Pairing with an exposed strand on a methyltransferase domain

Some protein surfaces offer a binder an exposed strand, whose backbone can be paired by a strand from the partner. The site examined here is of that kind, and it poses a mixed chemical problem. Greasy side chains surround the strand and call for nonpolar partners, while acidic residues at its ends and nearby call for positive charge or at least the absence of more negative charge. A binder must satisfy both demands at once while keeping its own strand in register.

The target is a methyltransferase type 11 domain-containing protein from Actinomycetes. All structures and outcomes described here were computed: a structure prediction model judged each change in binding, and nothing was tested in the laboratory.

Target sequence: MDLRLPYEDNSFDLVISDQVFEHVLDQVTAFSELYRITKPGGHGLHFIPARYMPIEGHIAIPFGGVMQHRWWYKLWASAGVCNEGQKQRECSSDEIADEDAYFAVEATRYVPTSCYRVVWNRIGFEYRFVEEEFLRGHERPLMRNLGRVGLPIIWLYRTFRSRVVYLHKPGP

The binder is a 76-residue minibinder.

Starting binder sequence: MRKWTEERKKKVEEAIKEGVEELKKEEGLSDEEAEKFVNSLIAIVRNPDQRIFLFDNPKFSKSMLKFIFKLANEII

Predicted complex (target, then binder):
């Protein structure tokens, strides 16, 4: 997916996105669009799934985001792993594997965090990971306590669960 | 992805209205500025398939950003 937005330059004070950038092929072009439409001094807040999630959230397959191969999806489909819609439609294991492979190959890509840093630096965004702040405001007490532990836990969260990044477009 | 009941949507919308009313007093927002911010946040609750949210609020402050962080678990 290429992110093209029908807005003028320097239009918005804040851009929030949730689960967009795992669907983007050209990260530089997509974030350049966000930079273009963001006012100088403006802000971004972006929720991007972790690259190494143990269970891929869209297809429910162990390491389904990293092991993007039909044989892997067929293995798990044959073991009975499928989403609720596939279960309700009573899909065969081949139908499940085909749907999961299509979604993974055509719809998602989990980019390394270092690549995002390169992209943001190239475009001119200032950035800060804010998983700690997000966790400290979490509704569940266990998650709030994890946010208070510090860097070892934050690193685990960013690596295996979710990346939460604050972007800033420098002012004039 | 978050699953929303109508009861949860209502609670989140009420929390948004109450929180922005406090921000209005703290930041000196006009009625129009506060209403614009409330409507932008409520639009997130009412459009569950939307993934990109755009805010045009000229008096956007650090306190408003902190409010969004606090609500992110409920909205995103």
């Amino acid at each position: 997916m290429d992110l093209r937005l029908p807005y003028e330059d320097n239009s918005f004070d804040l851009v929030i996105s949730d689960q967009v950038f795992e669907h983007v092929l050209d990260q530089v072009t997509a974030f350049s669009e966000l930079y273009r439409i963001t006012k100088p001094g403006g802000h971004g807040l972006h929720f991007i799934p972790a690259r190494y999630m143990p269970i891929e959230g869209h297809i429910a397959i162990p390491f389904g985001g990293v092991m993007q191969h039909r044989w892997w999806y067929k293995l798990w489909a044959s073991a009975g792993v499928c989403n609720e819609g596939q279960k309700q439609r009573e899909c065969s294991s081949d139908e499940i594997a085909d749907e999961d492979a299509y979604f993974a190959v055509e719809a998602t890509r989990y980019v390394p965090t270092s690549c995002y840093r390169v992209v943001w630096n190239r475009i001119g965004f200032e950035y800060r990971f804010v998983e700690e702040e997000f966790l400290r405001g979490h509704e569940r007490p266990l998650m709030r306590n994890l946010g208070r532990v510090g860097l070892p836990i934050i690193w685990l969260y960013r690596t295996f669960r979710s990346r939460v990044v604050y972007l800033h477009k420098p002012g004039p | 992805m978050r699953k929303w009941t109508e009861e949860r949507k209502k609670k989140v919308e009420e929390a948004i209205k109450e929180g922005v009313e406090e921000l209005k007093k703290e930041e000196g927002l006009s009625d129009e500025e506060a209403e614009k911010f409330v409507n932008s946040l409520i639009a997130i609750v009412r459009n569950p398939d939307q993934r990109i949210f755009l805010f045009d609020n000229p008096k956007f402050s650090k306190s408003m950003l902190k409010f969004i962080f606090k609500l992110a678990n409920e909205i995103i």

In the starting model, binder residues 51 to 55 ran alongside target strand residues D13 to D18. Binder F53 and F55 made backbone hydrogen bonds to that strand, and the binder's third helix covered target L45, F47, V130 and F134. Each variant below was compared with the incumbent, the best design up to that point.

The first variant carried R51A. Binder R51, at the start of the pairing segment, formed a salt bridge with target D18 as well as backbone hydrogen bonds to it. Predicted affinity decreased sharply, and the incumbent stayed. The model no longer placed the binder with confidence. Alanine has no charge to offer D18, which probably accounts for much of the loss.

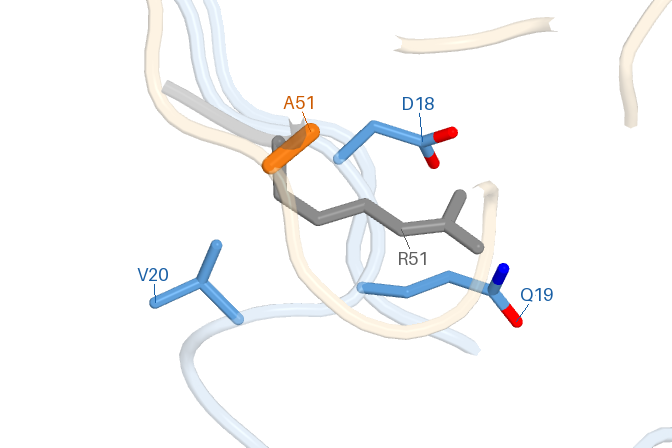
R51A in the binder, shown with target residues D18, Q19 and V20; the old side chain is gray, the new one orange and the target's residues blue. Only one of the repeated predictions is pictured each time, with dashes for its possible hydrogen bonds; the text follows the consensus of the predictions, so the two can differ.

F55R altered the other end of the binder strand. F55 lay against target L14 and I16 while its backbone bonded to D13 and L14. The replacement was predicted to be severely damaging, so F55 was kept. No reliable placement emerged; a charged side chain was probably a poor substitute for an aromatic ring against leucine and isoleucine.

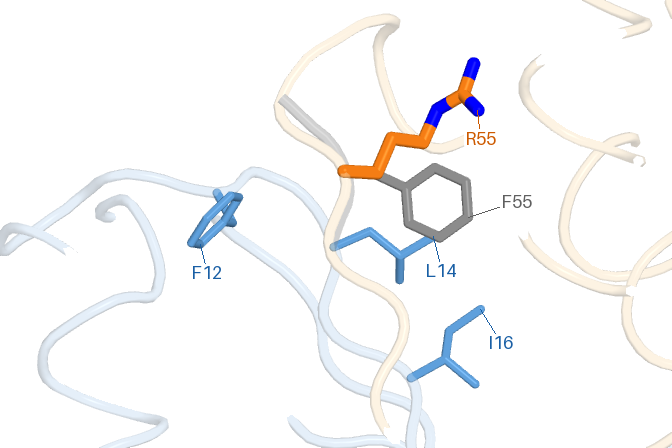
F55R in the binder, with target residues F12, L14 and I16.

Two strand replacements came together in the following variant, I52L and L54T. I52 rested on target L3 and V20, and L54 on Y7, F12 and V15. Computed binding went down by a wide margin, and neither replacement was adopted. The predicted complex lost its definition. Threonine is smaller and more polar than leucine, which may have weakened the greasy contact, but the pair cannot be separated.

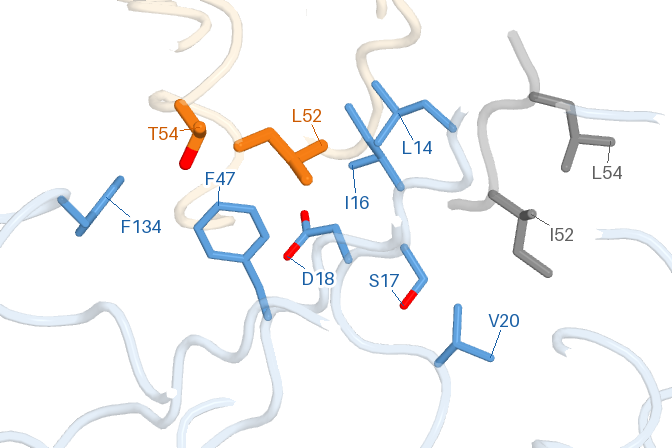
I52L and L54T laid onto the earlier design's pose, with target residues L14, I16, S17, D18, V20, F47 and F134.

Another variant combined R8D with R51H. R8, on the binder's first helix, formed a salt bridge with target E139, and R51 held D18 as before. Together the replacements were predicted to be highly damaging, and both arginines remained. The binding pose became uncertain. Aspartate would place negative charge near E139, a likely contributor, though the share owed to histidine is unknown.

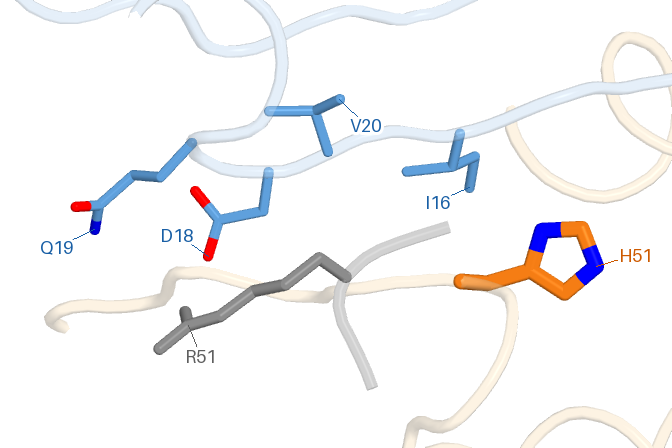
R51H laid onto the earlier design's pose, with target residues I16, D18, Q19 and V20.

L54G was then paired with N57F. L54 filled the space beside target Y7, F12 and V15; N57, just past the strand, used its backbone to bond with D13. Predicted affinity fell steeply, leaving the incumbent in place. Again the model could not settle on an arrangement. Glycine has no side chain to replace leucine's nonpolar contacts, a plausible cause, but the effect of N57F was not isolated.

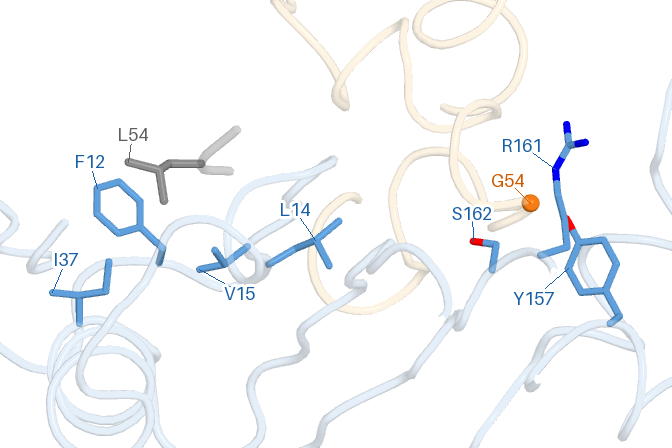
L54G laid onto the earlier design's pose, with target residues F12, L14, V15, I37, Y157, R161 and S162.

Attention now moves to the third helix, where F69L and A72M were made together. F69 touched target L45 and V130, while the small A72 met F47 and F134. Predicted affinity increased, and this variant became the incumbent. L69 kept both earlier contacts and added E133 and F134; M72 retained F47 only. Nearby, L65 gained contact with L45 and I76 with F134. Leucine and methionine probably suited this nonpolar patch, but their separate contributions are unknown.

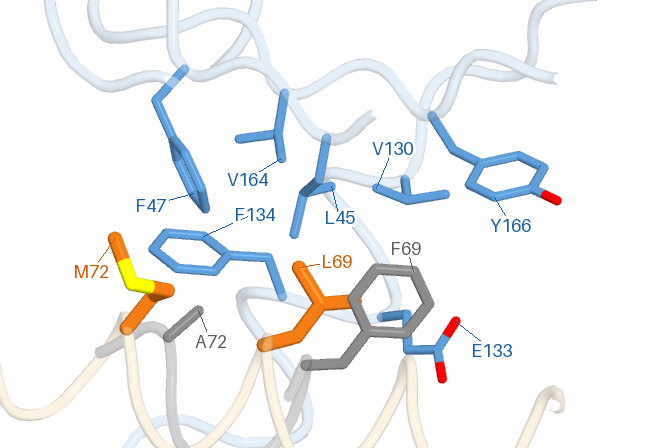
F69L and A72M in the binder, with target residues L45, F47, V130, E133, F134, V164 and Y166.

The same two positions were changed again, by L69W and M72I. The incumbent's L69 touched L45, V130, E133 and F134, and its M72 lay against F47. The double replacement was predicted to be very damaging and was not kept. The binder shifted in the model: W69 had no lasting contact with the target, and I72 merely grazed L14. Tryptophan's bulk may have been hard to accommodate, although I72 could also have contributed.

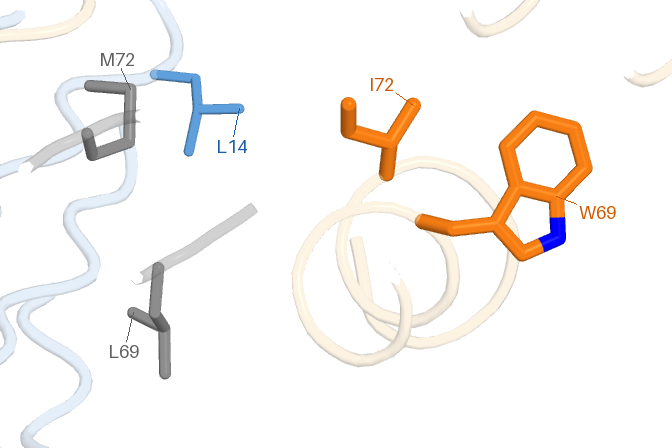
L69W and M72I, with the old binder laid onto the new pose and target residue L14 drawn.

A variant with I44A and I52G trimmed two nonpolar side chains. I44, on the second helix, made only light contact with target I16, whereas I52 sat against V20. Computed binding dropped heavily, and both isoleucines stayed. The model gave no dependable pose. Loss of nonpolar side-chain surface is a reasonable explanation, but it cannot be assigned to one position.

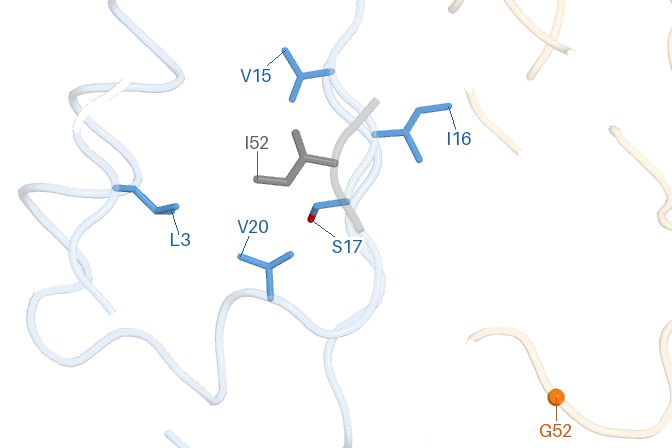
I52G laid onto the earlier design's pose, with target residues L3, V15, I16, S17 and V20.

I44M tested the second-helix position alone, starting from the same light touch on target I16. The replacement was predicted to be advantageous, and M44 was carried forward. The new side chain still only grazed I16, so the listed contacts do not explain the gain.

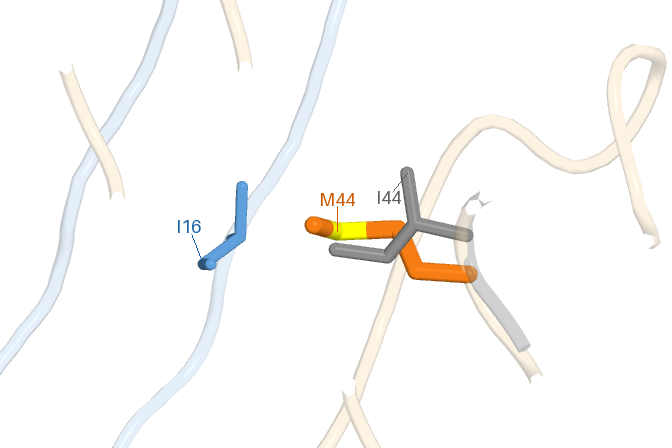
I44M in the binder, with target residue I16.

N57K and I76T were introduced together. N57 bonded to target D13 through its backbone, and I76, at the binder's end, lay against F47 and F134. Predicted affinity decreased, though less drastically than in the variants whose poses were lost, and the incumbent held. K57 preserved the backbone bond. T76 made only faint contact with D18, F47 and F134, while a contact with target Y166 passed from L65 to F60. Threonine's smaller, more polar side chain may have suited the phenylalanines less well; the effect of N57K remains unresolved.

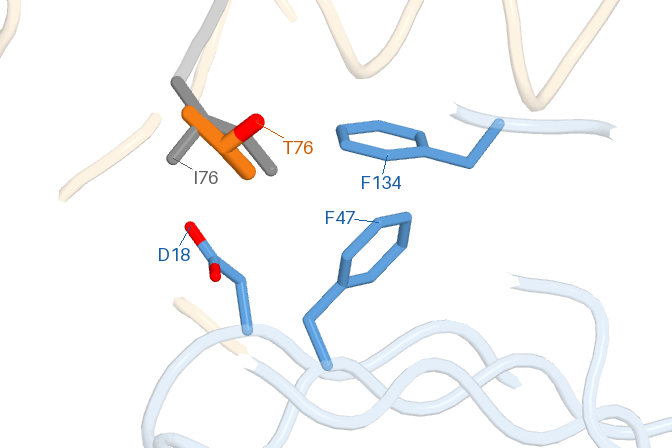
I76T in the binder, with target residues D18, F47 and F134.

F53L and F60N replaced two aromatic side chains. F53 bonded to target I16 through its backbone and lay against it, while F60 covered L14 and H43. The pair was predicted to be strongly damaging, and both phenylalanines were retained. L53 preserved the backbone bonds and the contact with I16, but N60 found no stable partner. The loss of nonpolar contact at position 60 is therefore a likely factor, though not a proven one.

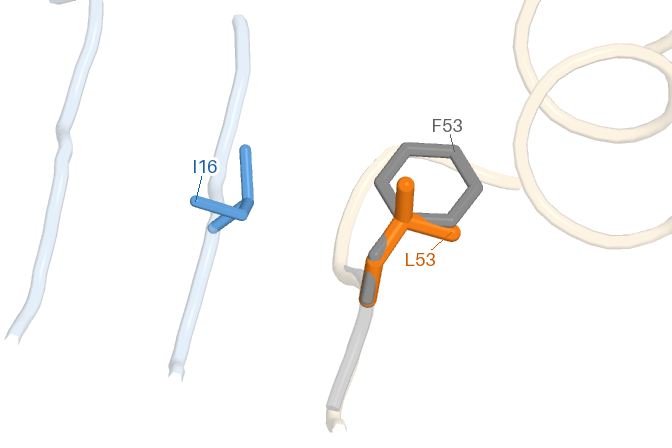
F53L in the binder, with target residue I16.

W4L was combined with R51K. W4, near the start of the binder, had no steady contact with the target; R51 made backbone hydrogen bonds to D18. Computed binding went up, and both replacements entered the incumbent. L4 remained without a target contact. K51 kept the backbone bonds, touched V20 and formed a hydrogen bond to H23. Lysine also retained positive charge near D18, which may have helped, but W4L could have contributed too.

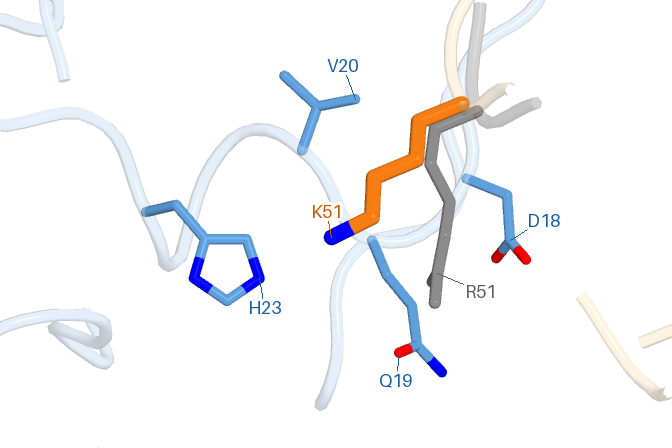
R51K in the binder, with target residues D18, Q19, V20 and H23.

Larger aromatic groups arrived with I52W and L69Y. I52 contacted target L3 and V20, and L69 touched L45, V130, E133 and F134. Predicted affinity declined, and neither change was adopted. W52 reached V15, S17, V20, F21 and L34, while Y69 kept all four of leucine's partners. Broader contact was thus no guarantee of better predicted binding, and the contacts leave the decline unexplained.

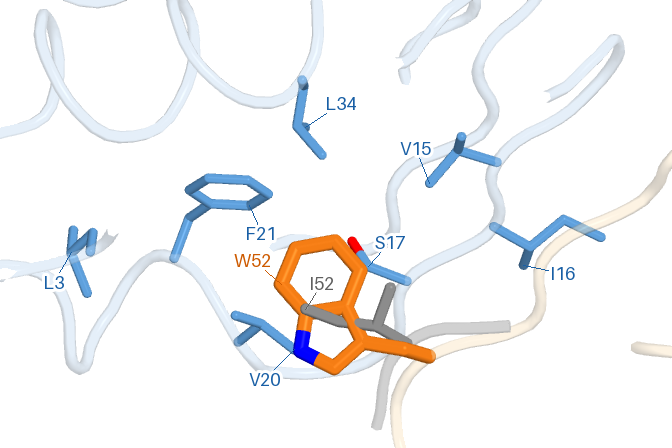
I52W in the binder, with target residues L3, V15, I16, S17, V20, F21 and L34.

F55H was made alongside K70N. F55 contacted L14 and I16 and paired through its backbone with D13 and L14; K70, on the third helix, lightly touched G137. The combination was predicted to be markedly damaging, and the incumbent stood. H55 kept the backbone bonds and L14 but lost I16, while N70 still only brushed G137. Histidine's greater polarity may explain part of the loss.

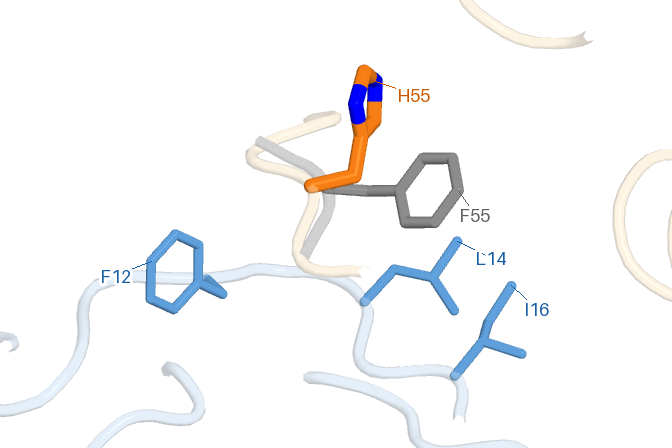
F55H in the binder, with target residues F12, L14 and I16.

F53L returned in the company of L65K. F53 was bonded through its backbone to target I16, and L65 lay on L45. Predicted affinity collapsed, and both original residues were kept. The model lost confidence in the pose. Placing a charged lysine near L45 was probably unfavorable, but F53L was present as well.

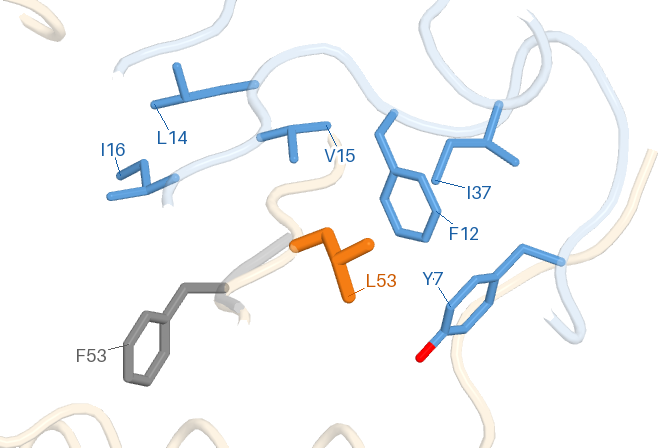
F53L in the binder, with target residues Y7, F12, L14, V15, I16 and I37.

F53V was paired with I68Y. F53 again supplied backbone bonds to target I16, and I68, on the third helix, rested on the same residue. Computed binding went down, and the incumbent was retained. V53 maintained the backbone bonds; Y68 touched L14 as well as I16. M1, F60 and M72 gained contacts with D18, Y166 and I16, respectively. These additions did not bring a predicted gain, and the contacts do not show why.

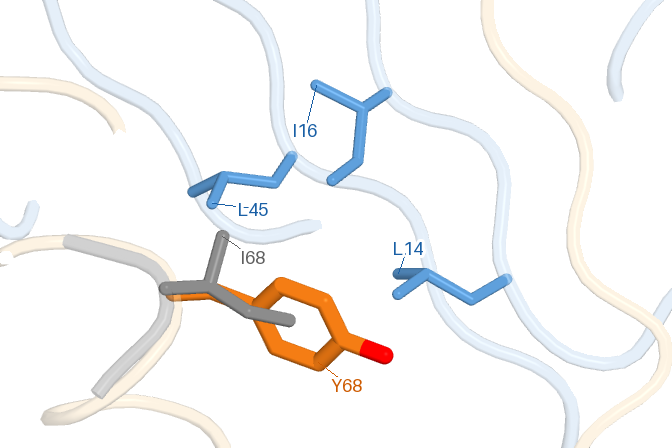
I68Y in the binder, with target residues L14, I16 and L45.

The overall best design was therefore the incumbent carrying W4L, I44M, R51K, F69L and A72M. Its predicted binding was far better than that of the starting design, with a confidently modelled interface.

Final binder sequence: MRKLTEERKKKVEEAIKEGVEELKKEEGLSDEEAEKFVNSLIAMVRNPDQKIFLFDNPKFSKSMLKFILKLMNEII

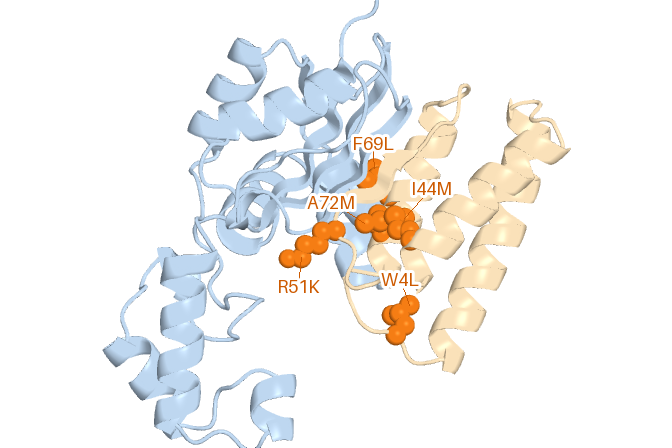
The whole final complex, with the target pale blue, the binder pale orange and the side chains that differ from the start shown as orange spheres.

For this target, the predictions favor a binder strand that pairs with D13 to D18 and presents nonpolar side chains around it. Position 55 calls for phenylalanine: arginine alone was strongly unfavorable, and histidine fared badly in a pair. Phenylalanine at 53, isoleucine at 52 and leucine at 54 also appear worth keeping, although their replacements were tested only in combinations. Backbone pairing alone was not enough, since several weaker variants retained it.

At position 51, a positively charged side chain suits the surroundings of D18. Alanine failed alone, whereas lysine appeared in an improved pair. Arginine at position 8 offers a charge match for E139, and reversing that charge is best avoided, with the caution that R8D was never tested alone.

On the third helix, leucine at 69 and methionine at 72 form the favored combination against L45, F47, V130, E133 and F134. Tryptophan or tyrosine at 69 came with losses, always beside another change. Nonpolar residues at 60, 65 and 76 are also sensible choices, while polar or charged substitutes there accompanied declines. Methionine at 44 has the clearest individual support, even though its contacts do not reveal why. Above all, the predictions favor fitting side chains to this surface over simply adding bulk or counting new contacts.